The feature that sets this site apart is an exposed phenylalanine on a target helix, with a tryptophan from a neighbouring helix close by. The target is the RRM domain of the pre-mRNA-splicing factor cwf2 from Schizosaccharomyces pombe, and the binder is a 77-residue helical minibinder. All structures and binding effects described here come from a prediction model; none was measured at the bench.

Target sequence: YTLYVGGITPTDDIEEIVSRHFAEWGDIERIRVLNSRGIAFITYLNEANAQFAKEAMAHQSLDHDECLNVRWATT

Starting binder sequence: SINNMSVAQVVDLVLGAFKQMAKDVRKLLGAGSKKAKEIVSFIESQAKRLKKKPALSKETALRLRTTMREIVRNALN

Predicted complex (target, then binder):
């Protein structure tokens, strides 16, 4: 139940920012951040929460006027 | 039409659809069903979260209604 999130502004605070916004849709098991690339992988405990978060966060901004690319990660 | 509604009005419409889905699940499976309780709990938790995010676009709110319908349909199969 892992989401790929691209289009993130690469700041020192990516993990905090991503966690704060995506936790609004359910409990997160794990976040992996590729800081210099502006990419995160977000694992939810529940598939339905991940499915809901994917649709809620598609094309949204975090703190910096982003346009997020949210997809299912290949697993 | 949706074009003439405010974002708040669209969110209220989506919350109403969530409430109707919960009612329909209880009717279909029986309110005491473990499966019904699980599905309804999920619907209600996402309704609470949606109420806390008033900055959603109309398009996103409508997509969440479609997504909830799909989740419920799959859970009933």
């Amino acid at each position: 139940y892992t989401l790929y999130v691209g289009g993130i502004t690469p700041t020192d605070d990516i993990e905090e920012i991503v966690s704060r916004h995506f936790a609004e849709w359910g409990d997160i098991e794990r976040i992996r951040v590729l800081n210099s690339r502006g990419i995160a992988f977000i694992t939810y405990l529940n598939e339905a929460n991940a499915q809901f978060a994917k649709e809620a966060m598609a094309h949204q901004s975090l703190d910096h006027d982003e346009c997020l690319n949210v997809r299912w990660a290949t697993t | 039409s949706i074009n003439n509604m405010s974002v708040a009005q669209v969110v209220d419409l989506v919350l109403g659809a969530f409430k109707q889905m919960a009612k329909d699940v209880r009717k279909l499976l029986g309110a005491g069903s473990k499966k019904a309780k699980e599905i309804v709990s999920f619907i209600e938790s996402q309704a609470k979260r949606l109420k806390k995010k008033p900055a959603l676009s109309k398009e996103t709110a409508l997509r969440l209604r479609t997504t909830m319908r799909e989740i419920v349909r799959n859970a009933l199969n």

That phenylalanine is the target's F52, and the tryptophan is its W25. In the starting design, binder residues F18, Q46, L64, T67 and M68 all rested against F52. R49, K53 and L64 reached W25, while R63 paired with the target's acidic E55. Each mutant below was compared with the incumbent, meaning the best design so far.

## Mutant 1: R63E

This mutation swapped a basic residue for an acidic one on binder helix 3. In the incumbent, R63 formed a salt bridge with the target's E55.

For the R63E mutant, predicted affinity for the target fell relative to the incumbent. The new E63 sat close to E55, so two negative charges now faced each other, and their repulsion is the likely reason. Q46 picked up a hydrogen bond to the target's N49, but that evidently didn't compensate.

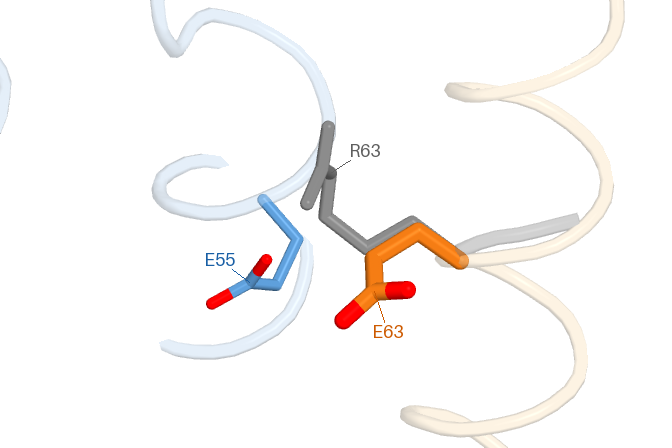
Close-up of R63E, with the old side chain in gray, the new one in orange and the target's E55 in blue. In every panel, a dashed line is a polar contact in that particular model; the text counts only contacts that most of the models share.

## Mutant 2: K53E

K53 sits in the binder loop between helices 2 and 3. It made a salt bridge with the target's E24 and lay against W25.

Here's my read on K53E: probably a loss in affinity, going by the prediction. The model didn't settle on a reliable placement for this mutant, so there are no new contacts to compare. The likely problem is charge, since a glutamate can't pair with E24 as the lysine did and would tend to repel it.

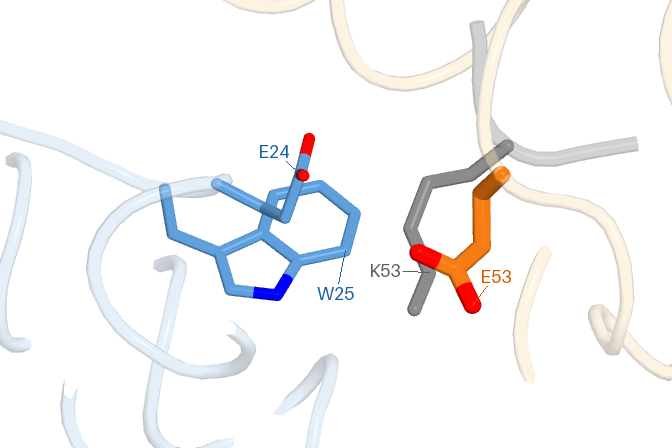
Close-up of K53E, with the target's E24 and W25.

## Mutant 3: Q46N

Q46, on binder helix 2, used its side chain to hydrogen-bond to the backbone of the target's W25, and it also rested against F52. Asparagine keeps the same amide group on a shorter side chain.

Taken alone, the Q46N mutant may well bind the target as tightly as the incumbent, according to the model. N46 kept its contact with F52 but lost the hydrogen bond to W25, probably because it is shorter. In this background, that bond seemed to be worth little.

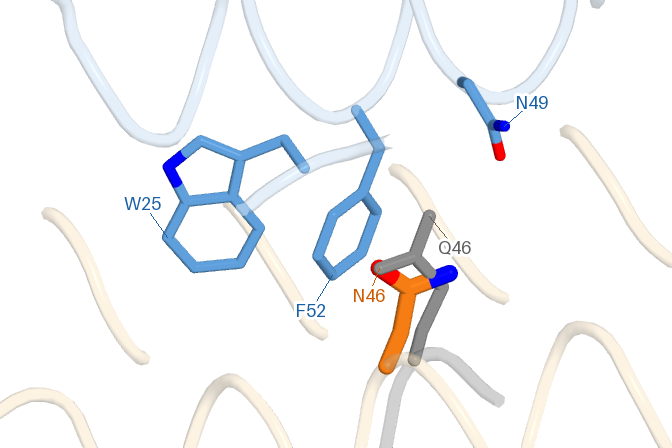
Close-up of Q46N, with the target's W25, N49 and F52.

## Mutant 4: T60W

T60, near the start of binder helix 3, touched the target's A56. This mutation put a large aromatic side chain in place of a small one.

For the T60W mutant, predicted affinity stayed level with the incumbent. W60 reached across to W25 and hydrogen-bonded to the backbone of A56, and I71 gained a contact with F52. On paper that is a richer interface, so the contacts alone don't explain why no gain was predicted.

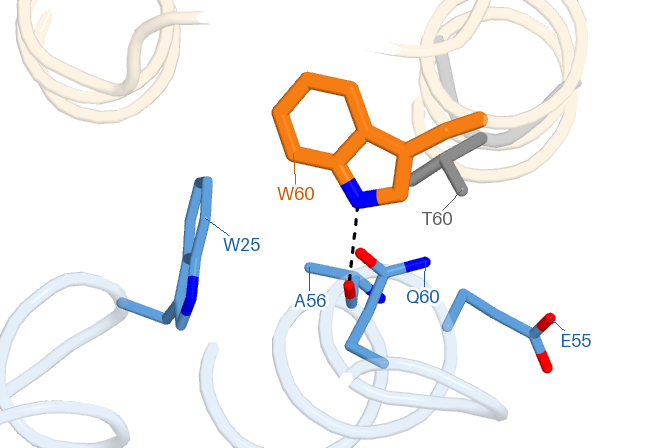
Close-up of T60W, with the target's W25, E55, A56 and Q60.

## Mutant 5: T67G

T67 lies in the middle of the helix 3 face and touched three target residues: Q51, F52 and E55. Glycine removes the side chain altogether.

Here's my read on T67G: probably a large loss in affinity, as predicted. The model gave no dependable pose, so I can't say which contacts survived. Glycine has no side chain to fill the space beside F52, and it also makes a helix more flexible. Either could contribute.

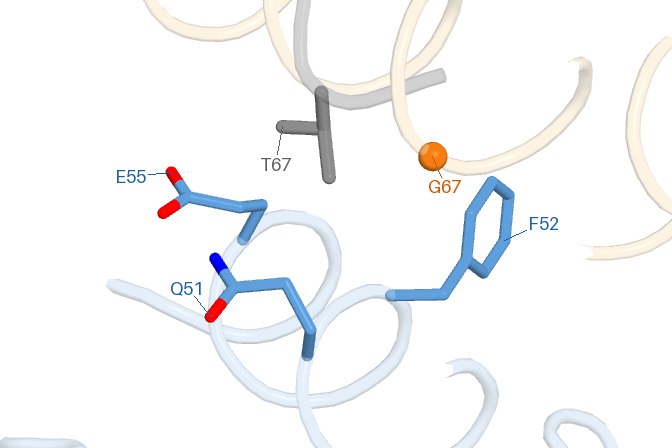
Close-up of T67G, with the target's Q51, F52 and E55.

## Mutant 6: L50Q

L50, on binder helix 2, only grazed the target's W25. The mutation replaced a greasy side chain with a polar one of similar size.

Taken alone, the L50Q mutant may well bind the target less tightly than the incumbent, the model suggests. It found no trustworthy pose for the complex. So slight a contact with W25 hardly accounts for the drop. One possibility is that the leucine matters more for packing inside the binder, where a polar replacement would be unwelcome, but the contacts don't show that.

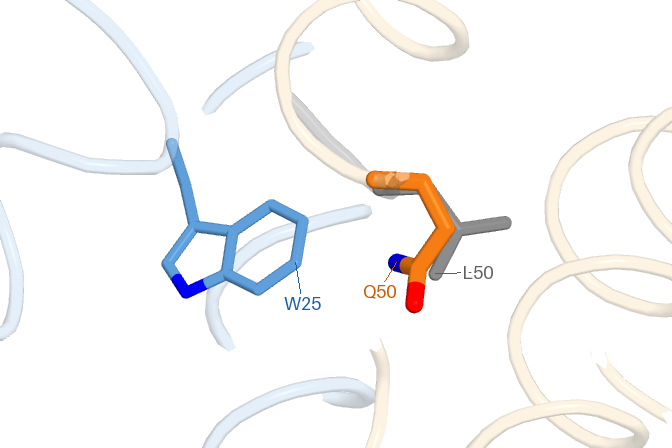
Close-up of L50Q, laid onto the earlier design's pose, with the target's W25.

## Mutant 7: Q46V

This was another change at position 46, where the incumbent still had the glutamine that hydrogen-bonded to the backbone of W25 and touched F52. Valine is greasy and has no polar group to offer.

For the Q46V mutant, predicted affinity fell relative to the incumbent. V46 stayed against F52, and I71 joined it there, but the bond to W25 was gone and T60 let go of A56. Losing the polar group may be part of the reason. It can't be all of it, because Q46N lost the same bond and held level.

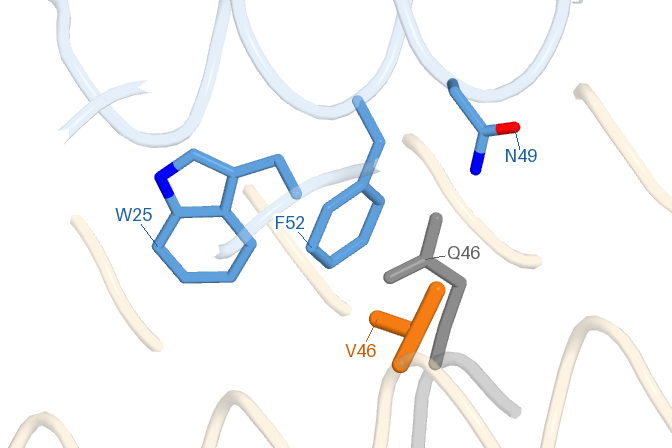
Close-up of Q46V, with the target's W25, N49 and F52.

## Mutant 8: M68W

M68, on binder helix 3, lay against the target's F52. Tryptophan is also hydrophobic, but much bulkier and more rigid.

Here's my read on M68W: probably a large loss in affinity, by the model's reckoning. No reliable pose came out, so the new contacts are unknown. Size is the likeliest culprit: a slim, flexible methionine can fit where a wide ring system can't.

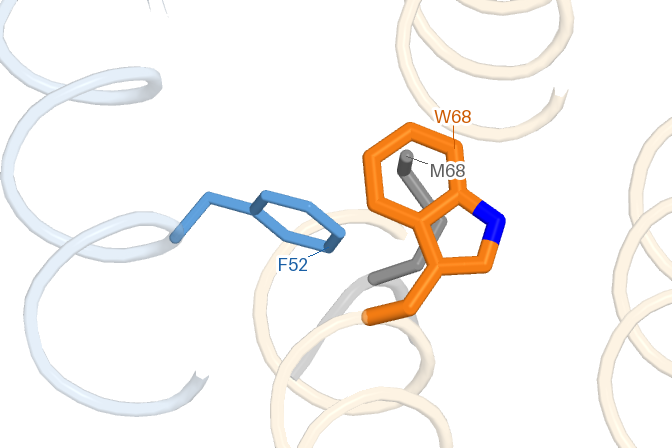
Close-up of M68W, with the target's F52.

## Mutant 9: Q46P

Position 46 again, with the same starting contacts: a side-chain hydrogen bond to the backbone of W25 and contact with F52. Proline removes the polar group and is usually a poor fit within a helix.

Taken alone, the Q46P mutant may well bind the target as tightly as the incumbent, the prediction says. P46 still touched F52, and I71 now did too. Against that, K53 lost its salt bridge with E24, and T60 its contact with A56. The contacts don't explain why this held level when Q46V didn't.

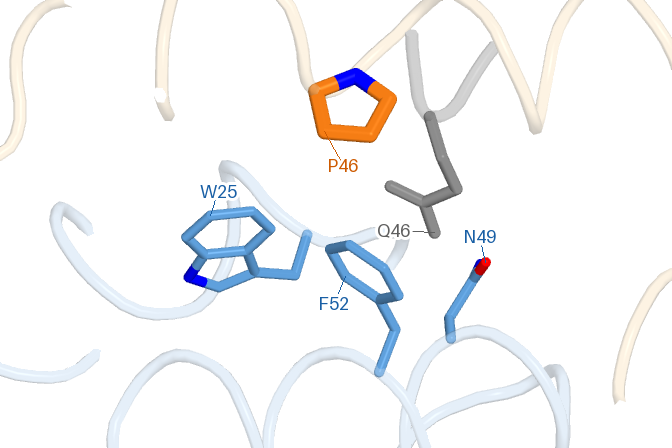
Close-up of Q46P, with the target's W25, N49 and F52.

## Mutant 10: R49Q

R49, on binder helix 2, hydrogen-bonded through its side chain to the backbone of the target's E24 and lay along W25. Glutamine is shorter and uncharged, though still polar.

For the R49Q mutant, predicted affinity rose relative to the incumbent, so it became the new incumbent. Q49 kept in touch with both E24 and W25, but without the hydrogen bond. I71 gained F52, and T60 lost A56. A smaller, neutral side chain may simply sit more comfortably here, though that is a guess, as the contact changes don't clearly favor it.

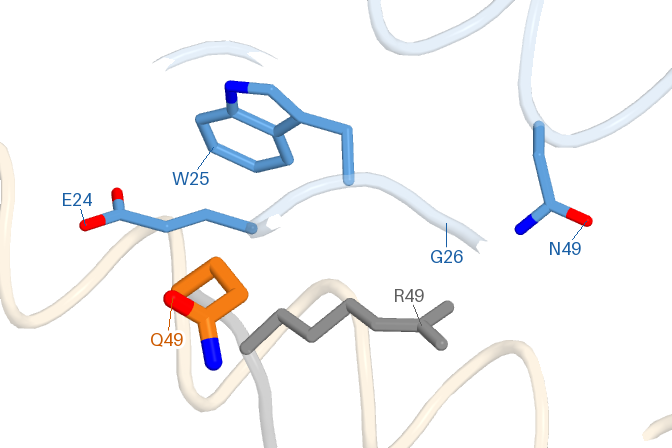
Close-up of R49Q, with the target's E24, W25, G26 and N49.

## Mutant 11: Q46N

This was the same mutation as mutant 3, now made in the R49Q background. Q46 still hydrogen-bonded to the backbone of W25 and touched F52.

Here's my read on Q46N this time: probably a loss in affinity, as modelled. N46 again kept F52 and again lost the bond to W25. The difference is the background. With R49's own backbone hydrogen bond already gone, the one from Q46 may have mattered more.

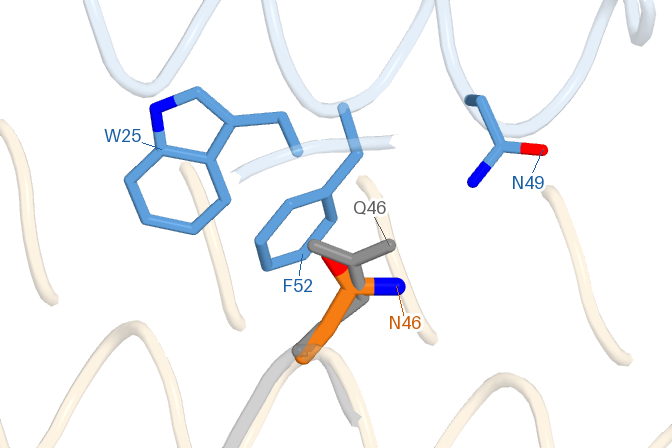
Close-up of Q46N in the R49Q background, with the target's W25, N49 and F52.

## Mutant 12: A55S

A55 is in the loop between binder helices 2 and 3, at the very edge of contact with the target's Q60. Serine adds only a small hydroxyl.

Taken alone, the A55S mutant may well bind the target as tightly as the incumbent, in the model's view. S55 had the same marginal contact with Q60 and nothing more, which suits such a small change.

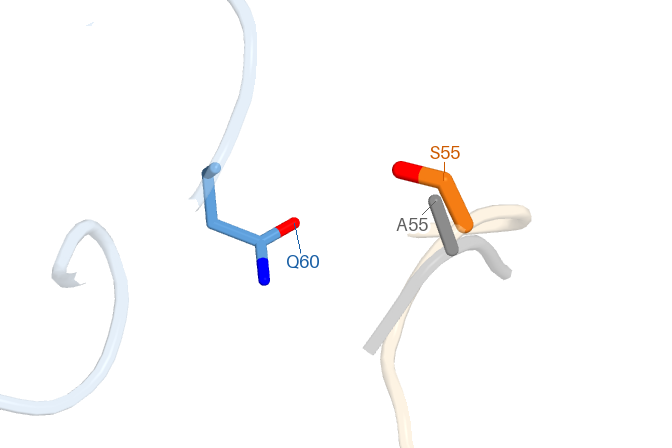
Close-up of A55S, with the target's Q60.

## Mutant 13: R63P

R63 still held its salt bridge with the target's E55. Proline has no charge, and it is awkward in a helix.

For the R63P mutant, predicted affinity fell relative to the incumbent. P63 was left with only a marginal contact with E55, although T60 recovered its contact with A56. As with R63E, the pairing with E55 was gone, and that loss is the simplest shared explanation. Strain in the helix could add to it.

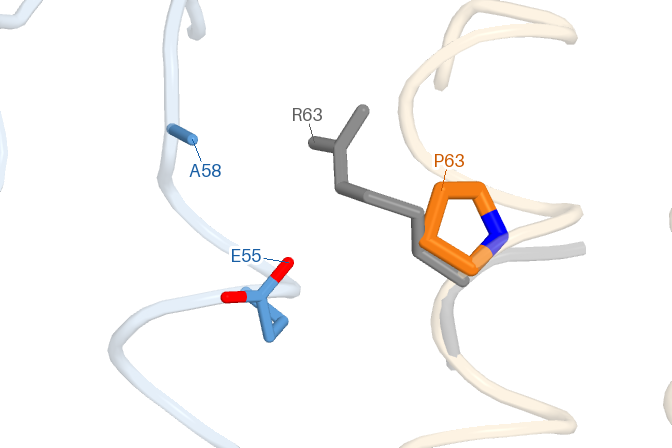
Close-up of R63P, with the target's E55 and A58.

## Mutant 14: S33D

S33 sits in a binder loop away from the interface, with no lasting contact with the target. Aspartate brings in a negative charge.

Here's my read on S33D: probably no real difference in affinity, as computed. D33 had no lasting contact with the target either, so a level result is what its position would suggest.

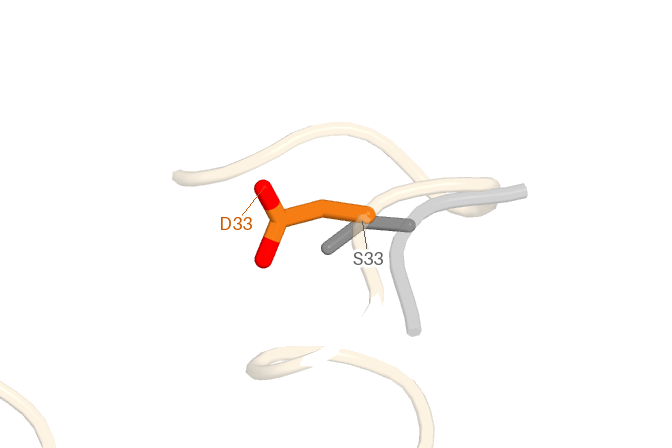
Close-up of S33D, where no target residue is close enough to be drawn.

## Mutant 15: F18R

F18, on binder helix 1, set its aromatic ring against the target's F52. Arginine is long and positively charged.

Taken alone, the F18R mutant may well bind the target far less tightly than the incumbent, the model indicates. It offered no pose worth trusting. The probable reason is that a charged group is a poor substitute for a greasy ring beside another greasy ring.

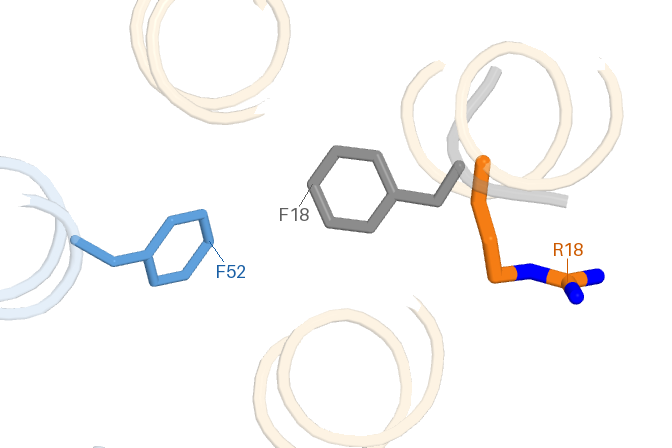
Close-up of F18R, with the target's F52.

## Mutant 16: A55P

Back to the loop, where A55 had only its marginal contact with the target's Q60. Proline is slightly larger and much stiffer.

For the A55P mutant, predicted affinity rose relative to the incumbent, and it took over as the incumbent. P55 itself touched Q60 no more than the alanine had. The change came from its neighbour: K53 left W25, settled against M57 and Q60, and hydrogen-bonded to the backbone of S61. Proline may have stiffened the loop in a shape that favors this reach.

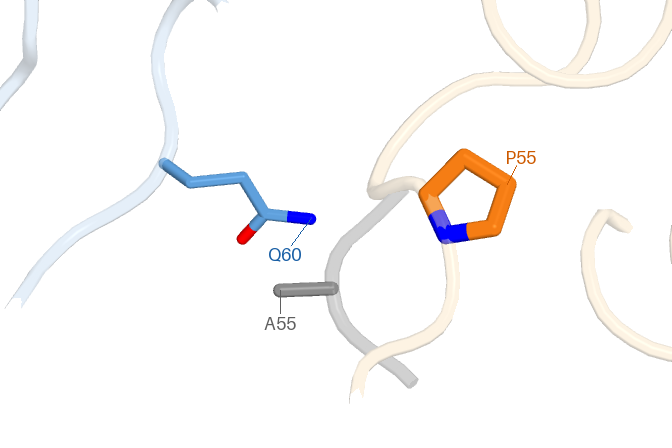
Close-up of A55P, with the old binder laid onto the new pose and the target's Q60 shown.

## Mutant 17: M68Y

M68 still rested against the target's F52. Tyrosine is an aromatic residue smaller than tryptophan, with a polar hydroxyl at its tip.

Here's my read on M68Y: probably a large loss in affinity, again only as predicted. The model couldn't place the complex with any certainty. Together with M68W, this suggests that a rigid ring doesn't fit where the flexible methionine does.

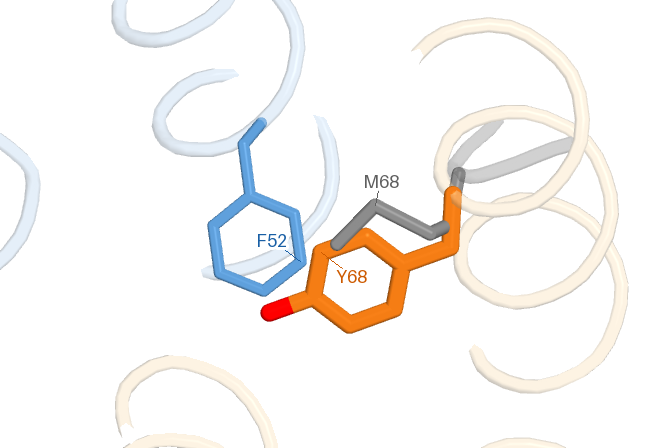
Close-up of M68Y, with the target's F52.

## Mutant 18: K53E

This mutation was tried earlier, but K53 now had different partners: M57, Q60 and the backbone of S61.

Taken alone, the K53E mutant may well bind the target far less tightly than the incumbent, the model predicts. E53 kept no lasting contact with the target, and the hydrogen bond from P54's backbone to Q60 disappeared too. Glutamate is shorter than lysine and carries the opposite charge, so it probably can't replace those contacts.

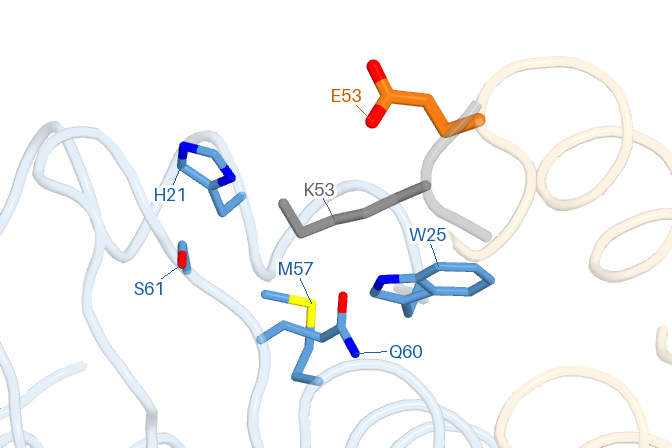
Close-up of K53E in the A55P background, with the target's H21, W25, M57, Q60 and S61.

## Where it ended up

The overall best was the A55P mutant, which carries R49Q + A55P relative to the start. Its predicted affinity was far better than the starting design's, and the model was confident of the interface. Whether it really binds is unknown.

Final binder sequence: SINNMSVAQVVDLVLGAFKQMAKDVRKLLGAGSKKAKEIVSFIESQAKQLKKKPPLSKETALRLRTTMREIVRNALN

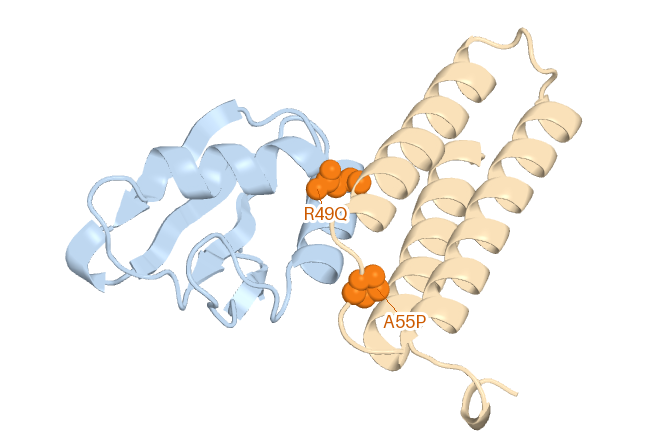
The whole final complex, with the target in pale blue, the binder in pale orange and the side chains that differ from the start as orange spheres.

## What this target wants from a binder

The predictions favor a greasy face built around the target's F52. Binder positions 18 and 68 carry much of it: an aromatic ring at 18, and a slim, flexible methionine at 68. Arginine at 18 and tryptophan or tyrosine at 68 were all predicted to be far worse. Position 67 needs a real side chain, since glycine there was just as costly.

Around that core, charge matters. Position 63 favors a basic residue to pair with the target's E55; both glutamate and proline lost ground. Position 53 favors lysine, whether it reaches E24 and W25 or M57, Q60 and S61, and glutamate failed in both settings.

Position 49, beside E24 and W25, did better with neutral glutamine than with arginine. At position 46, glutamine is the safe choice: none of its replacements was predicted to improve on it, though asparagine's result depended on the background and proline held level. Proline at 55 seems to help by shaping the loop rather than by touching the target, while serine made no difference there. Position 50 favors leucine over glutamine, for reasons the contacts leave open.

So the things to avoid are acids facing E24 or E55, charge against F52, and bulky rings at position 68. All of this remains a model's view until someone measures binding.